# Designing an antibody Fv against a DUF2442 domain protein

A surface that mixes acidic, basic and hydrophobic side chains poses a problem for a binder: it must cover the nonpolar parts without stranding nearby charges away from water. The target here, a DUF2442 domain-containing protein from Chitinophagaceae, presented such a surface. Every structure and binding outcome below was computed, not measured.

Target: MNSVKEIKNKNQAINWVKDLSFNQLPKIENVAFIKDEIAFILNDGRVIYIPISWSKKLLKATISQRQNFKNNGIHVFWDDIDEIIGVKNILFGKELFL

Starting Fv: VH: EVQLQQSGPELVKPGASVKVSCKASGYTFTSGKVYWVKQNHGESLEWIAYIDLSDDEVFYNQKFQGKATVTLDKSSSTAFMHLNSLTSEDSAVYYCARITYSDSFWGQGTLVTVSA VL: QAVVTQESALTTSPGETVTLTCRSSTGAITEEHLVNWVQEKPDHLFSGLIGVPNYREPGVPARFSGSLTGDKAVLTITGAQTEDEAIYFCALQYENSMVFGGGTKLTVL

Computed backbone of the complex, before any changes:
């Protein structure tokens, strides 16, 4: 049985996402830059693409800077350009970017 | 090797001003944040401000608005913190730090003593 | 403004596992707070330990680990050593600000 809480408006959905335990979410296995997008490979078998333009810092970055990231399964972060993208951002959209 | 070198200790009178410098080496001084931190005699830490190197924007702890002014000289890779109207409560060790998501680098600290 | 609370002091022995905690007055600490841990040794020597709640900084011994447990951030030292005697601070980010915990003085006897 699929148990998904009913979400009635945008503010309620944002609060619900903030309350999710990261244990309930898939982990980020890998990241690739493909054309104008970032591909996030998740451990549940999905690949999620987001536009690079969602991050001004990644958009301005060189190819070398974009490739210089670390991944702890919950966040992908670029120390050299001061950017971080979390699994909640990937799954639930731009409005949840830090 | 990333290093943050701060200016030497300051002994000043009440009402005076001091300017603490923080010179960076070993990394590109074009992005990231440089934090300023006060360590009180009781060993507690207070965040004063940070400057975002990508756009030079400074964010202040409200407690230090009007007390501290942070500036940047990219040509010398140096951040500065100016403290004005000093009182004995401003006597502390002041640090600059570059705190990233996976690395952090702290300056050696600058002792500021305000004494009559 | 948030208040971040840590144990003021803890005592442990060499070889023991010790757990230091960090709590926020605003509620549960999550991955969005970008918790990091800093060690202060004598003569104001600050060294980063843990970033982005569980990333061990380069050169930090494997006995140090960070986690989020329940509503709090936790620093665990598995098999404490005498050189681990220090003051430990957590730091949390809140949008455009940073808040330090009060620090935990760890004594290793």
């Amino acid at each position: 049985m699929n148990s998904v809480k009913e979400i009635k408006n945008k503010n309620q959905a944002i609060n619900w996402v903030k309350d999710l335990s990261f244990n309930q979410l898939p982990k980020i296995e890998n990241v690739a830059f493909i054309k104008d997008e970032i591909a996030f490979i998740l451990n549940d078998g999905r690949v999620i693409y987001i536009p690079i333009s969602w991050s001004k810092k990644l958009l301005k970055a060189t190819i070398s800077q974009r490739q210089n990231f670390k991944n702890n399964g919950i966040h992908v972060f670029w120390d050299d350009i001061d950017e971080i993208i979390g699994v909640k951002n990937i799954l639930f959209g731009k409005e949840l970017f830090l | 090797e990333v290093q943050l070198q701060q200016s030497g200790p300051e002994l000043v009178k009440p009402g005076a001003s001091v300017k603490v410098s923080c010179k960076a080496s070993g990394y590109t001084f074009t992005s990231g944040k440089v934090y300023w931190v006060k360590q009180n005699h009781g060993e507690s830490l207070e965040w004063i401000a940070y400057i975002d190197l990508s756009d030079d924007e400074v964010f202040y702890n409200q407690k230090f608005q009007g007390k501290a002014t942070v500036t940047l000289d990219k040509s010398s890779s140096t951040a500065f913190m100016h403290l004005n109207s000093l009182t004995s409560e401003d006597s502390a060790v002041y640090y600059c730090a570059r705190i990233t998501y996976s690395d952090s680098f702290w300056g050696q600290g600058t002792l500021v003593t305000v004494s009559a | 403004q948030a208040v971040v609370t840590q144990e003021s002091a803890l005592t442990t022995s060499p070889g023991e596992t010790v757990t230091l905690t960090c709590r926020s007055s605003t509620g549960a600490i999550t991955e969005e707070h970008l918790v990091n841990w800093v060690q202060e040794k004598p003569d104001h020597l600050f060294s980063g330990l843990i970033g982005v709640p569980n990333y061990r900084e380069p050169g930090v011994p494997a006995r140090f680990s960070g986690s989020l447990t329940g509503d709090k951030a936790v620093l665990t030292i598995t098999g404490a050593q005498t050189e681990d005697e220090a003051i430990y601070f957590c730091a949390l980010q809140y949008e455009n600000s940073m808040v330090f915990g009060g620090g935990t003085k760890l004594t290793v006897l």

Numbering is sequential along each chain rather than by an antibody scheme. Binder residues are marked VH or VL, and unmarked residues belong to the target. Each trial was built on and compared with the baseline, the best design up to then.

## Trial 1: VH D52K + VH S102N

VH D52, in CDR-H2, lay near the like-charged D82. VH S102, in CDR-H3, hydrogen-bonded to K70 and D79 and rested against F77. Together the changes sharply lowered predicted affinity. No reliable binding pose emerged, and neither change could be blamed separately.

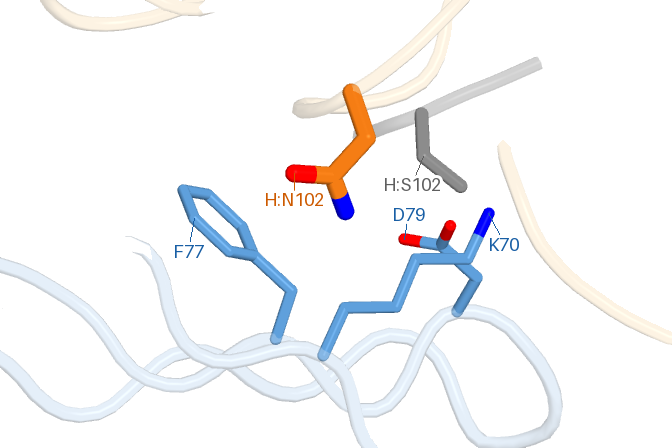
VH S102N beside K70, F77 and D79, with the old side chain gray, the new one orange and target residues blue. Throughout, dashed lines are the polar contacts of just the one model drawn; the text goes by what most predictions agree on, which may be fewer bonds.

## Trial 2: VH Y101R

VH Y101, in CDR-H3, lay against the strand residues F77, D82, E83 and I84, hydrogen-bonding to D82 and, through its backbone, to D79. The prediction flagged a large affinity loss. The complex could not be modelled with confidence, suggesting that a charge complementary to the acids could not replace the ring's packing.

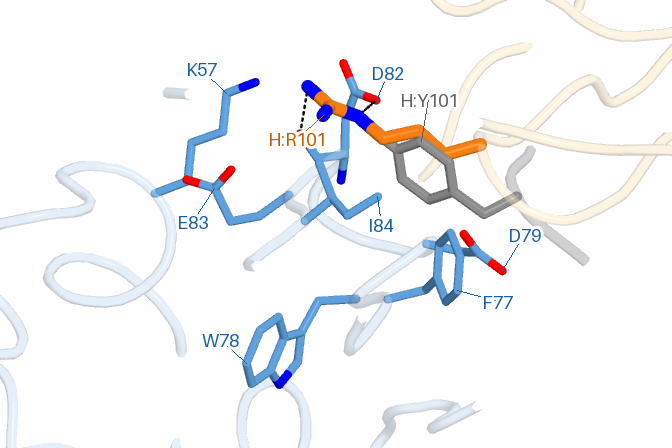
VH Y101R with F77, D79, D82, E83 and I84.

## Trial 3: VL E31Y

VL E31, in CDR-L1, touched F22, I74 and H75. Predicted affinity improved greatly, and this variant became the baseline. The tyrosine packed against F22 and I74, hydrophobic neighbours that probably suited a ring better than a carboxylate, which is costly to remove from water.

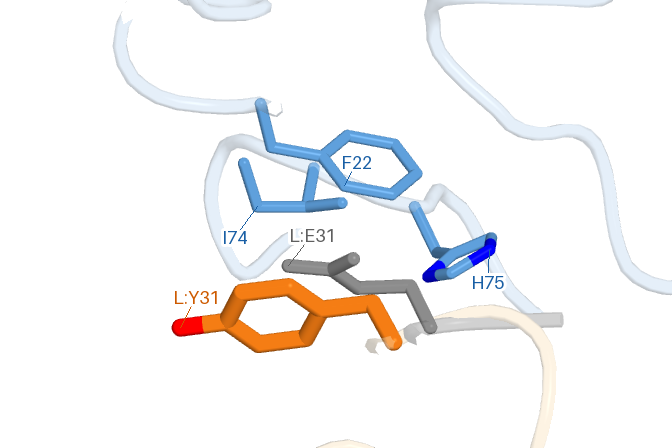
VL E31Y with F22, I74 and H75.

## Trial 4: VL E32Y

In the new baseline, VL E32 touched F22 and formed a salt bridge with K88. The variant was predicted to bind much less tightly. The tyrosine reached F97 and L98 and hydrogen-bonded to the F97 backbone, but this apparently did not repay the lost salt bridge. VL Y31 also slipped from I74 to H75.

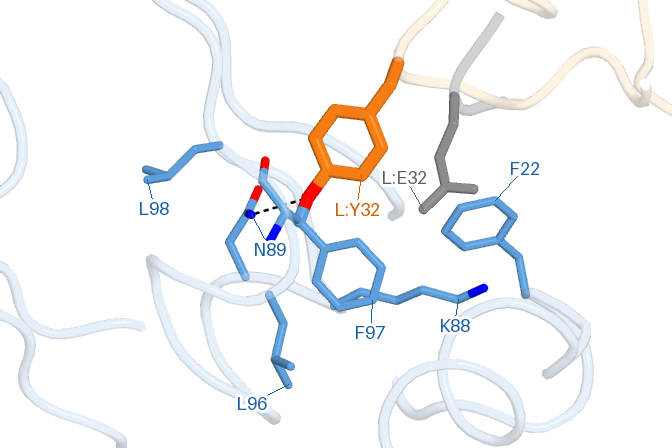
VL E32Y with F22, K88, F97 and L98.

## Trial 5: VH Y101K

VH Y101 still packed across F77, I84 and the acids D79, D82 and E83. Against the baseline, modelled binding was judged far worse. Like arginine, lysine gave no dependable pose, strengthening the inference that this position needed a ring more than a positive charge.

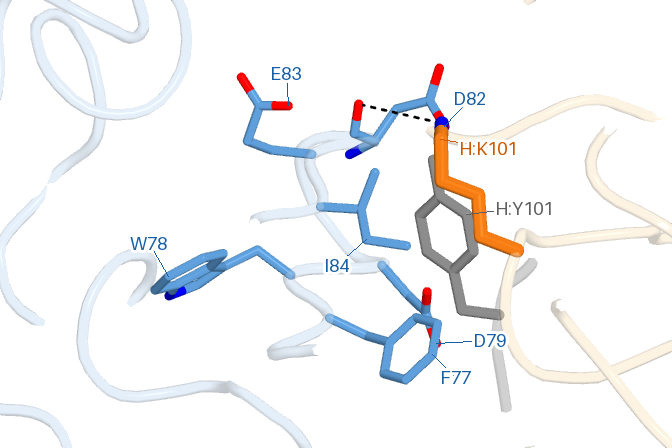
VH Y101K with F77, D79, D82, E83 and I84.

## Trial 6: VH S31N

VH S31, in CDR-H1, hydrogen-bonded to the D80 backbone and touched I81. The change left predicted affinity about the same and was not kept. Asparagine retained the I81 contact without the hydrogen bond, which therefore seemed to contribute little.

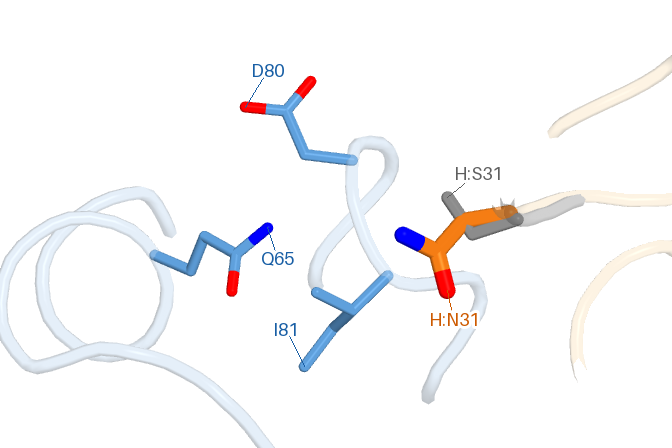
VH S31N with D80 and I81.

## Trial 7: VH S102T + VL E32T

VH S102 bonded to K70 and D79, while VL E32 paired with K88. A large loss of affinity was predicted, and no convincing pose was found. A branched residue might have crowded F77, or removing the acid might have done the damage.

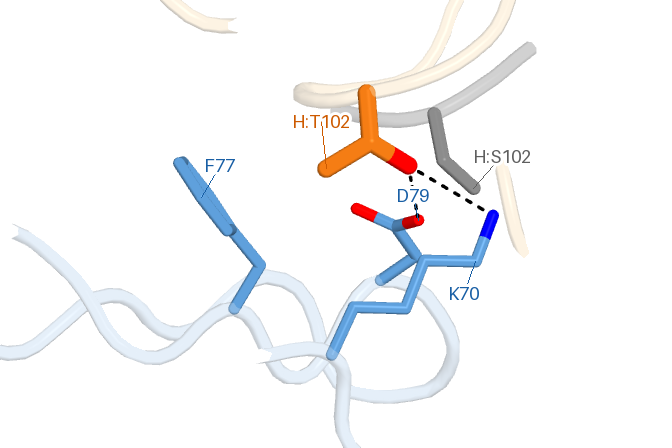
VH S102T with K70, F77 and D79.

## Trial 8: VH D52N + VL Y31H

In this baseline VH D52 formed a salt bridge with K57 while lying near D82, and VL Y31 covered F22 and I74. Computed affinity worsened. Asparagine hydrogen-bonded to D82 but gave up the salt bridge, and histidine kept both packing partners with a smaller, more polar ring. Either could explain the decline.

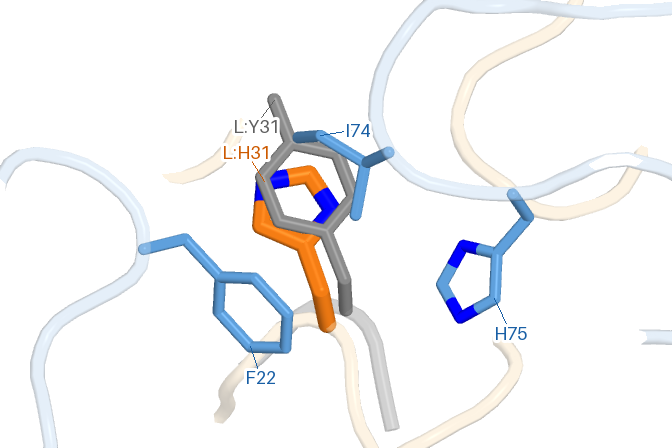
VL Y31H with F22, I74 and H75.

## Trial 9: VL P53L

VL P53, in CDR-L2, only grazed N72. The modelled complex bound far less tightly than the baseline. Leucine added packing against H75 and F77, so the contacts did not explain the loss, although its bulk may have strained the fit.

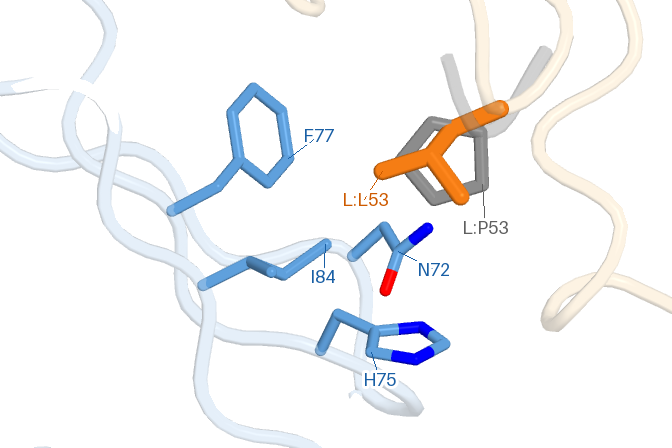
VL P53L with N72, H75, F77 and I84.

## Trial 10: VL Y31N

VL Y31 lay on F22 and I74. The variant's predicted binding was much worse. Asparagine touched F22 and K88 but not I74, and neighbouring VL E32 moved from F22 to K18. Like glutamate, this polar residue probably covered the hydrophobic patch poorly.

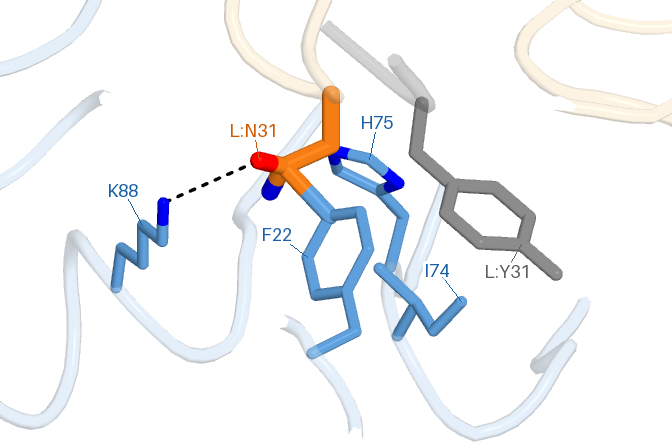
VL Y31N with F22, I74, H75 and K88.

## Trial 11: VH D52N + VH Y101F

VH D52 paired with K57, and VH Y101 supplied both ring packing and a hydrogen bond to D82. The two changes lowered predicted affinity. Phenylalanine preserved the packing and the backbone bond to D79, consistent with the ring holding the pose. Both the D82 hydrogen bond and the K57 salt bridge disappeared, however, so the hydroxyl's own value remained unclear.

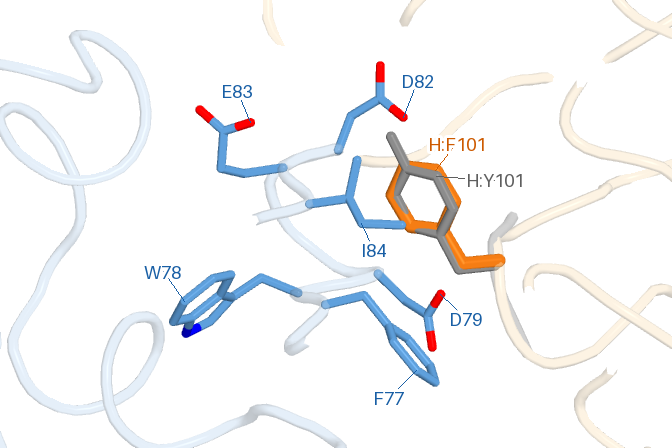
VH Y101F with F77, D79, D82, E83 and I84.

## Trial 12: VL L34F

VL L34, in CDR-L1, made only glancing contact with H75 and I84. The calculation flagged a large affinity loss. Phenylalanine packed against I84, but VH S31 lost I81 and VH D52 lost K57, suggesting that the extra bulk disturbed the fit of the other chain.

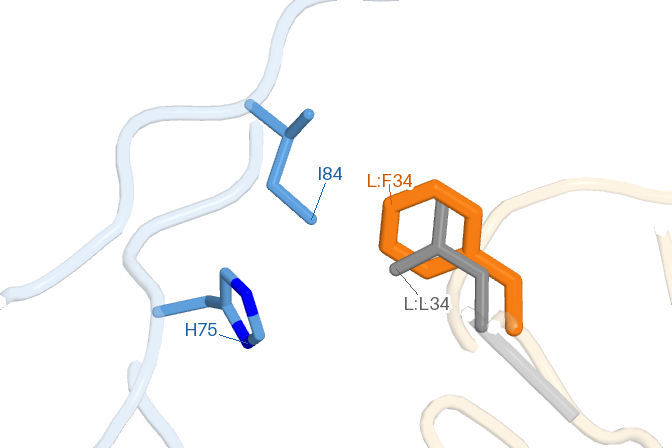
VL L34F with H75 and I84.

## Trial 13: VH S102P

VH S102 engaged D79 through both its side chain and its backbone, and also contacted K70 and F77. Predicted affinity worsened sharply, leaving no trustworthy pose. Proline lacks a backbone NH and restricts loop geometry, either of which could have broken the hold on D79.

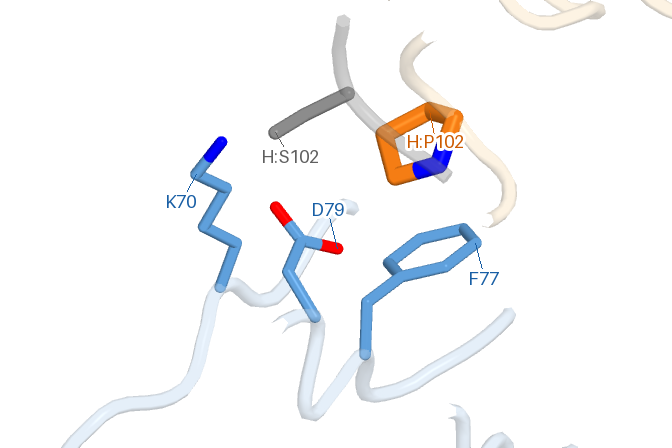
VH S102P with K70, F77 and D79.

## Trial 14: VH S54K + VL T30A

VH S54, in CDR-H2, brushed K57, and VL T30, in CDR-L1, brushed F22. The variant was expected to bind much less tightly. The pose shifted: lysine found no stable partner, alanine touched K18, and VH D52 lost its salt bridge. Repulsion from K57 was a plausible cause, but the alanine could also have contributed.

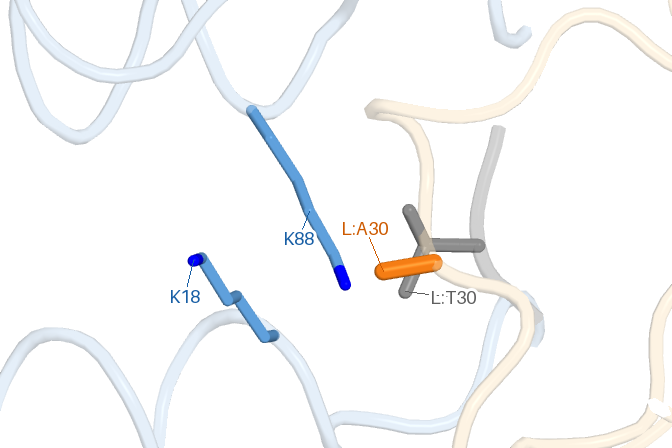
VL T30A with K18 and K88, the old binder laid onto the new pose.

## Trial 15: VH S54D + VL P53S

VH S54 and VL P53 had only marginal contacts, with K57 and N72 respectively. Modelled binding was judged better, and both changes entered the baseline. The aspartate took over the K57 salt bridge from VH D52, despite lying near D82, while the serine made no lasting contact. Better charge pairing would fit this result and trial 14, although an effect of serine on its loop could not be excluded.

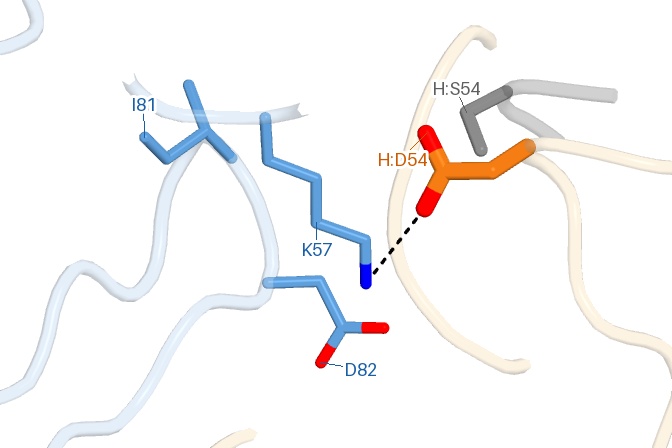
VH S54D with K57, I81 and D82.

## Trial 16: VH K33V + VL Y55S

VH K33, in CDR-H1, formed a salt bridge with D82 while lying near K57. VL Y55, in CDR-L2, packed against K70 and F77. The changes greatly lowered predicted affinity, and no credible pose remained. Loss of the charge pair, the aromatic packing or both could have been responsible.

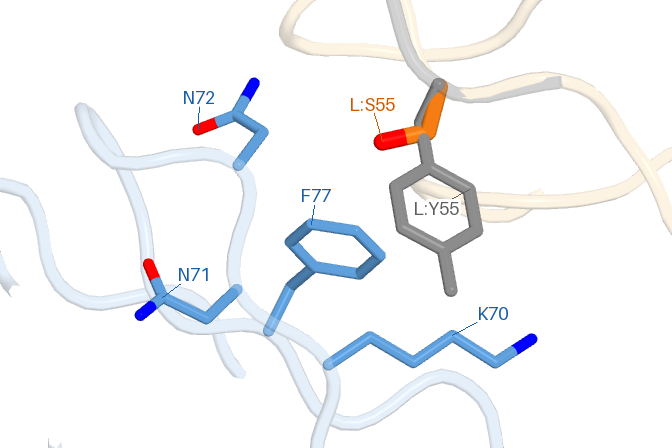
VL Y55S with K70, N72 and F77, the variant laid onto the earlier design's pose.

## Trial 17: VH R98Y + VL E32Q

VH R98, in CDR-H3, just reached D79, and VL E32 touched F22 and paired with K88. The prediction indicated a large affinity loss, without a reliable pose. Every replacement of VL E32 had accompanied such a loss, pointing to its charge, but removing an arginine near D79 might also have mattered.

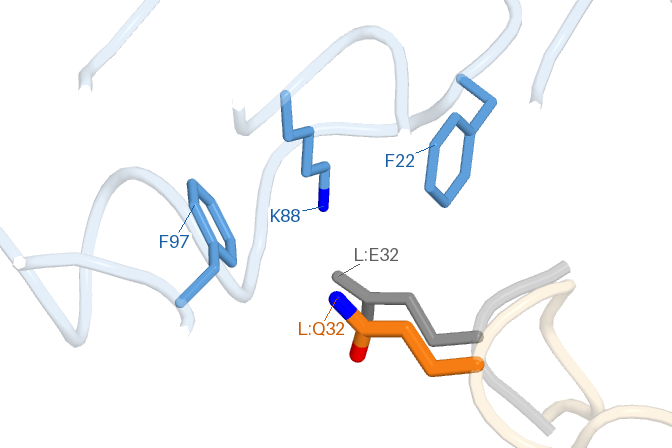
VL E32Q with F22, K88 and F97, the variant laid onto the earlier design's pose.

## Trial 18: VH G32Y + VH S102G

VH G32, in CDR-H1, lightly touched D82, while VH S102 bonded to K70 and D79. Predicted affinity was roughly maintained, so the baseline stood. Glycine kept only the backbone bond to D79. Tyrosine packed against D79, D80 and D82 and hydrogen-bonded to the backbones of the first two, while VH D54 switched from K57 to K60. The new contacts may have offset the lost ones, or the serine hydroxyl may have mattered little.

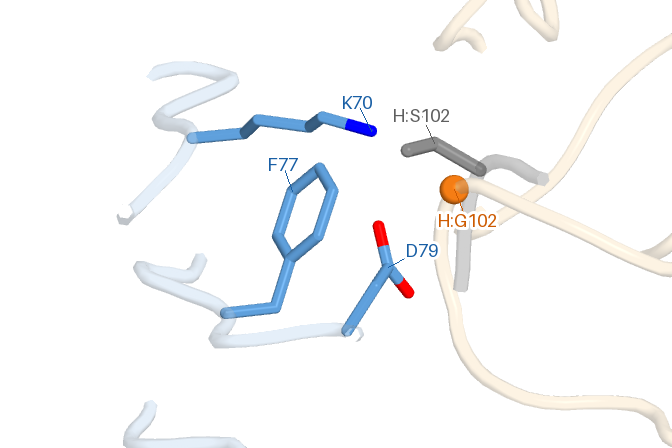
VH S102G with K70, F77 and D79.

## What the target wants from a binder

The best design carried VL E31Y + VH S54D + VL P53S. It had a confidently modelled interface and was predicted to bind far better than the starting Fv.

Final Fv: VH: EVQLQQSGPELVKPGASVKVSCKASGYTFTSGKVYWVKQNHGESLEWIAYIDLDDDEVFYNQKFQGKATVTLDKSSSTAFMHLNSLTSEDSAVYYCARITYSDSFWGQGTLVTVSA VL: QAVVTQESALTTSPGETVTLTCRSSTGAITYEHLVNWVQEKPDHLFSGLIGVSNYREPGVPARFSGSLTGDKAVLTITGAQTEDEAIYFCALQYENSMVFGGGTKLTVL

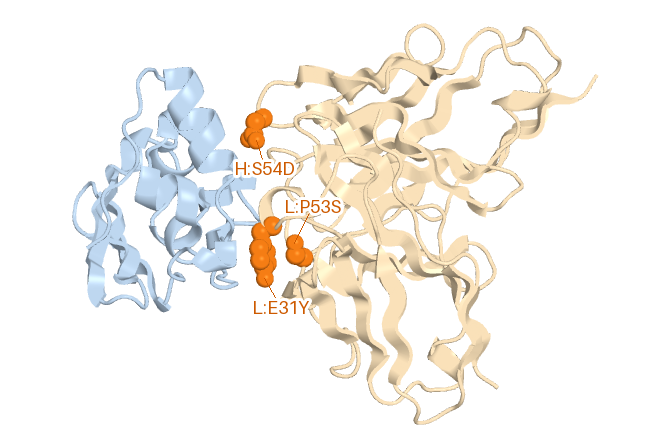
The whole final complex, with the target pale blue, the binder pale orange and side chains that differ from the start as orange spheres.

The predictions favored aromatic rings on the two hydrophobic patches: tyrosine at VL 31 over F22 and I74, and tyrosine at VH 101 over F77 and I84. Beside the latter, they favored a small VH 102 able to make a backbone hydrogen bond to D79.

Around these rings, the favored design matched individual charges, with VL E32 facing K88, VH D54 facing K57 and VH K33 facing D82. It also kept VL Y55 against K70 and F77. Support for the last three residues came only from paired changes.

The predictions disfavored a positive charge in place of the VH 101 ring, glutamate or asparagine at VL 31, proline at VH 102, and removal of the VL 32 acid. They also disfavored extra bulk at VL 34 and VL 53, where added contacts came with weaker computed binding.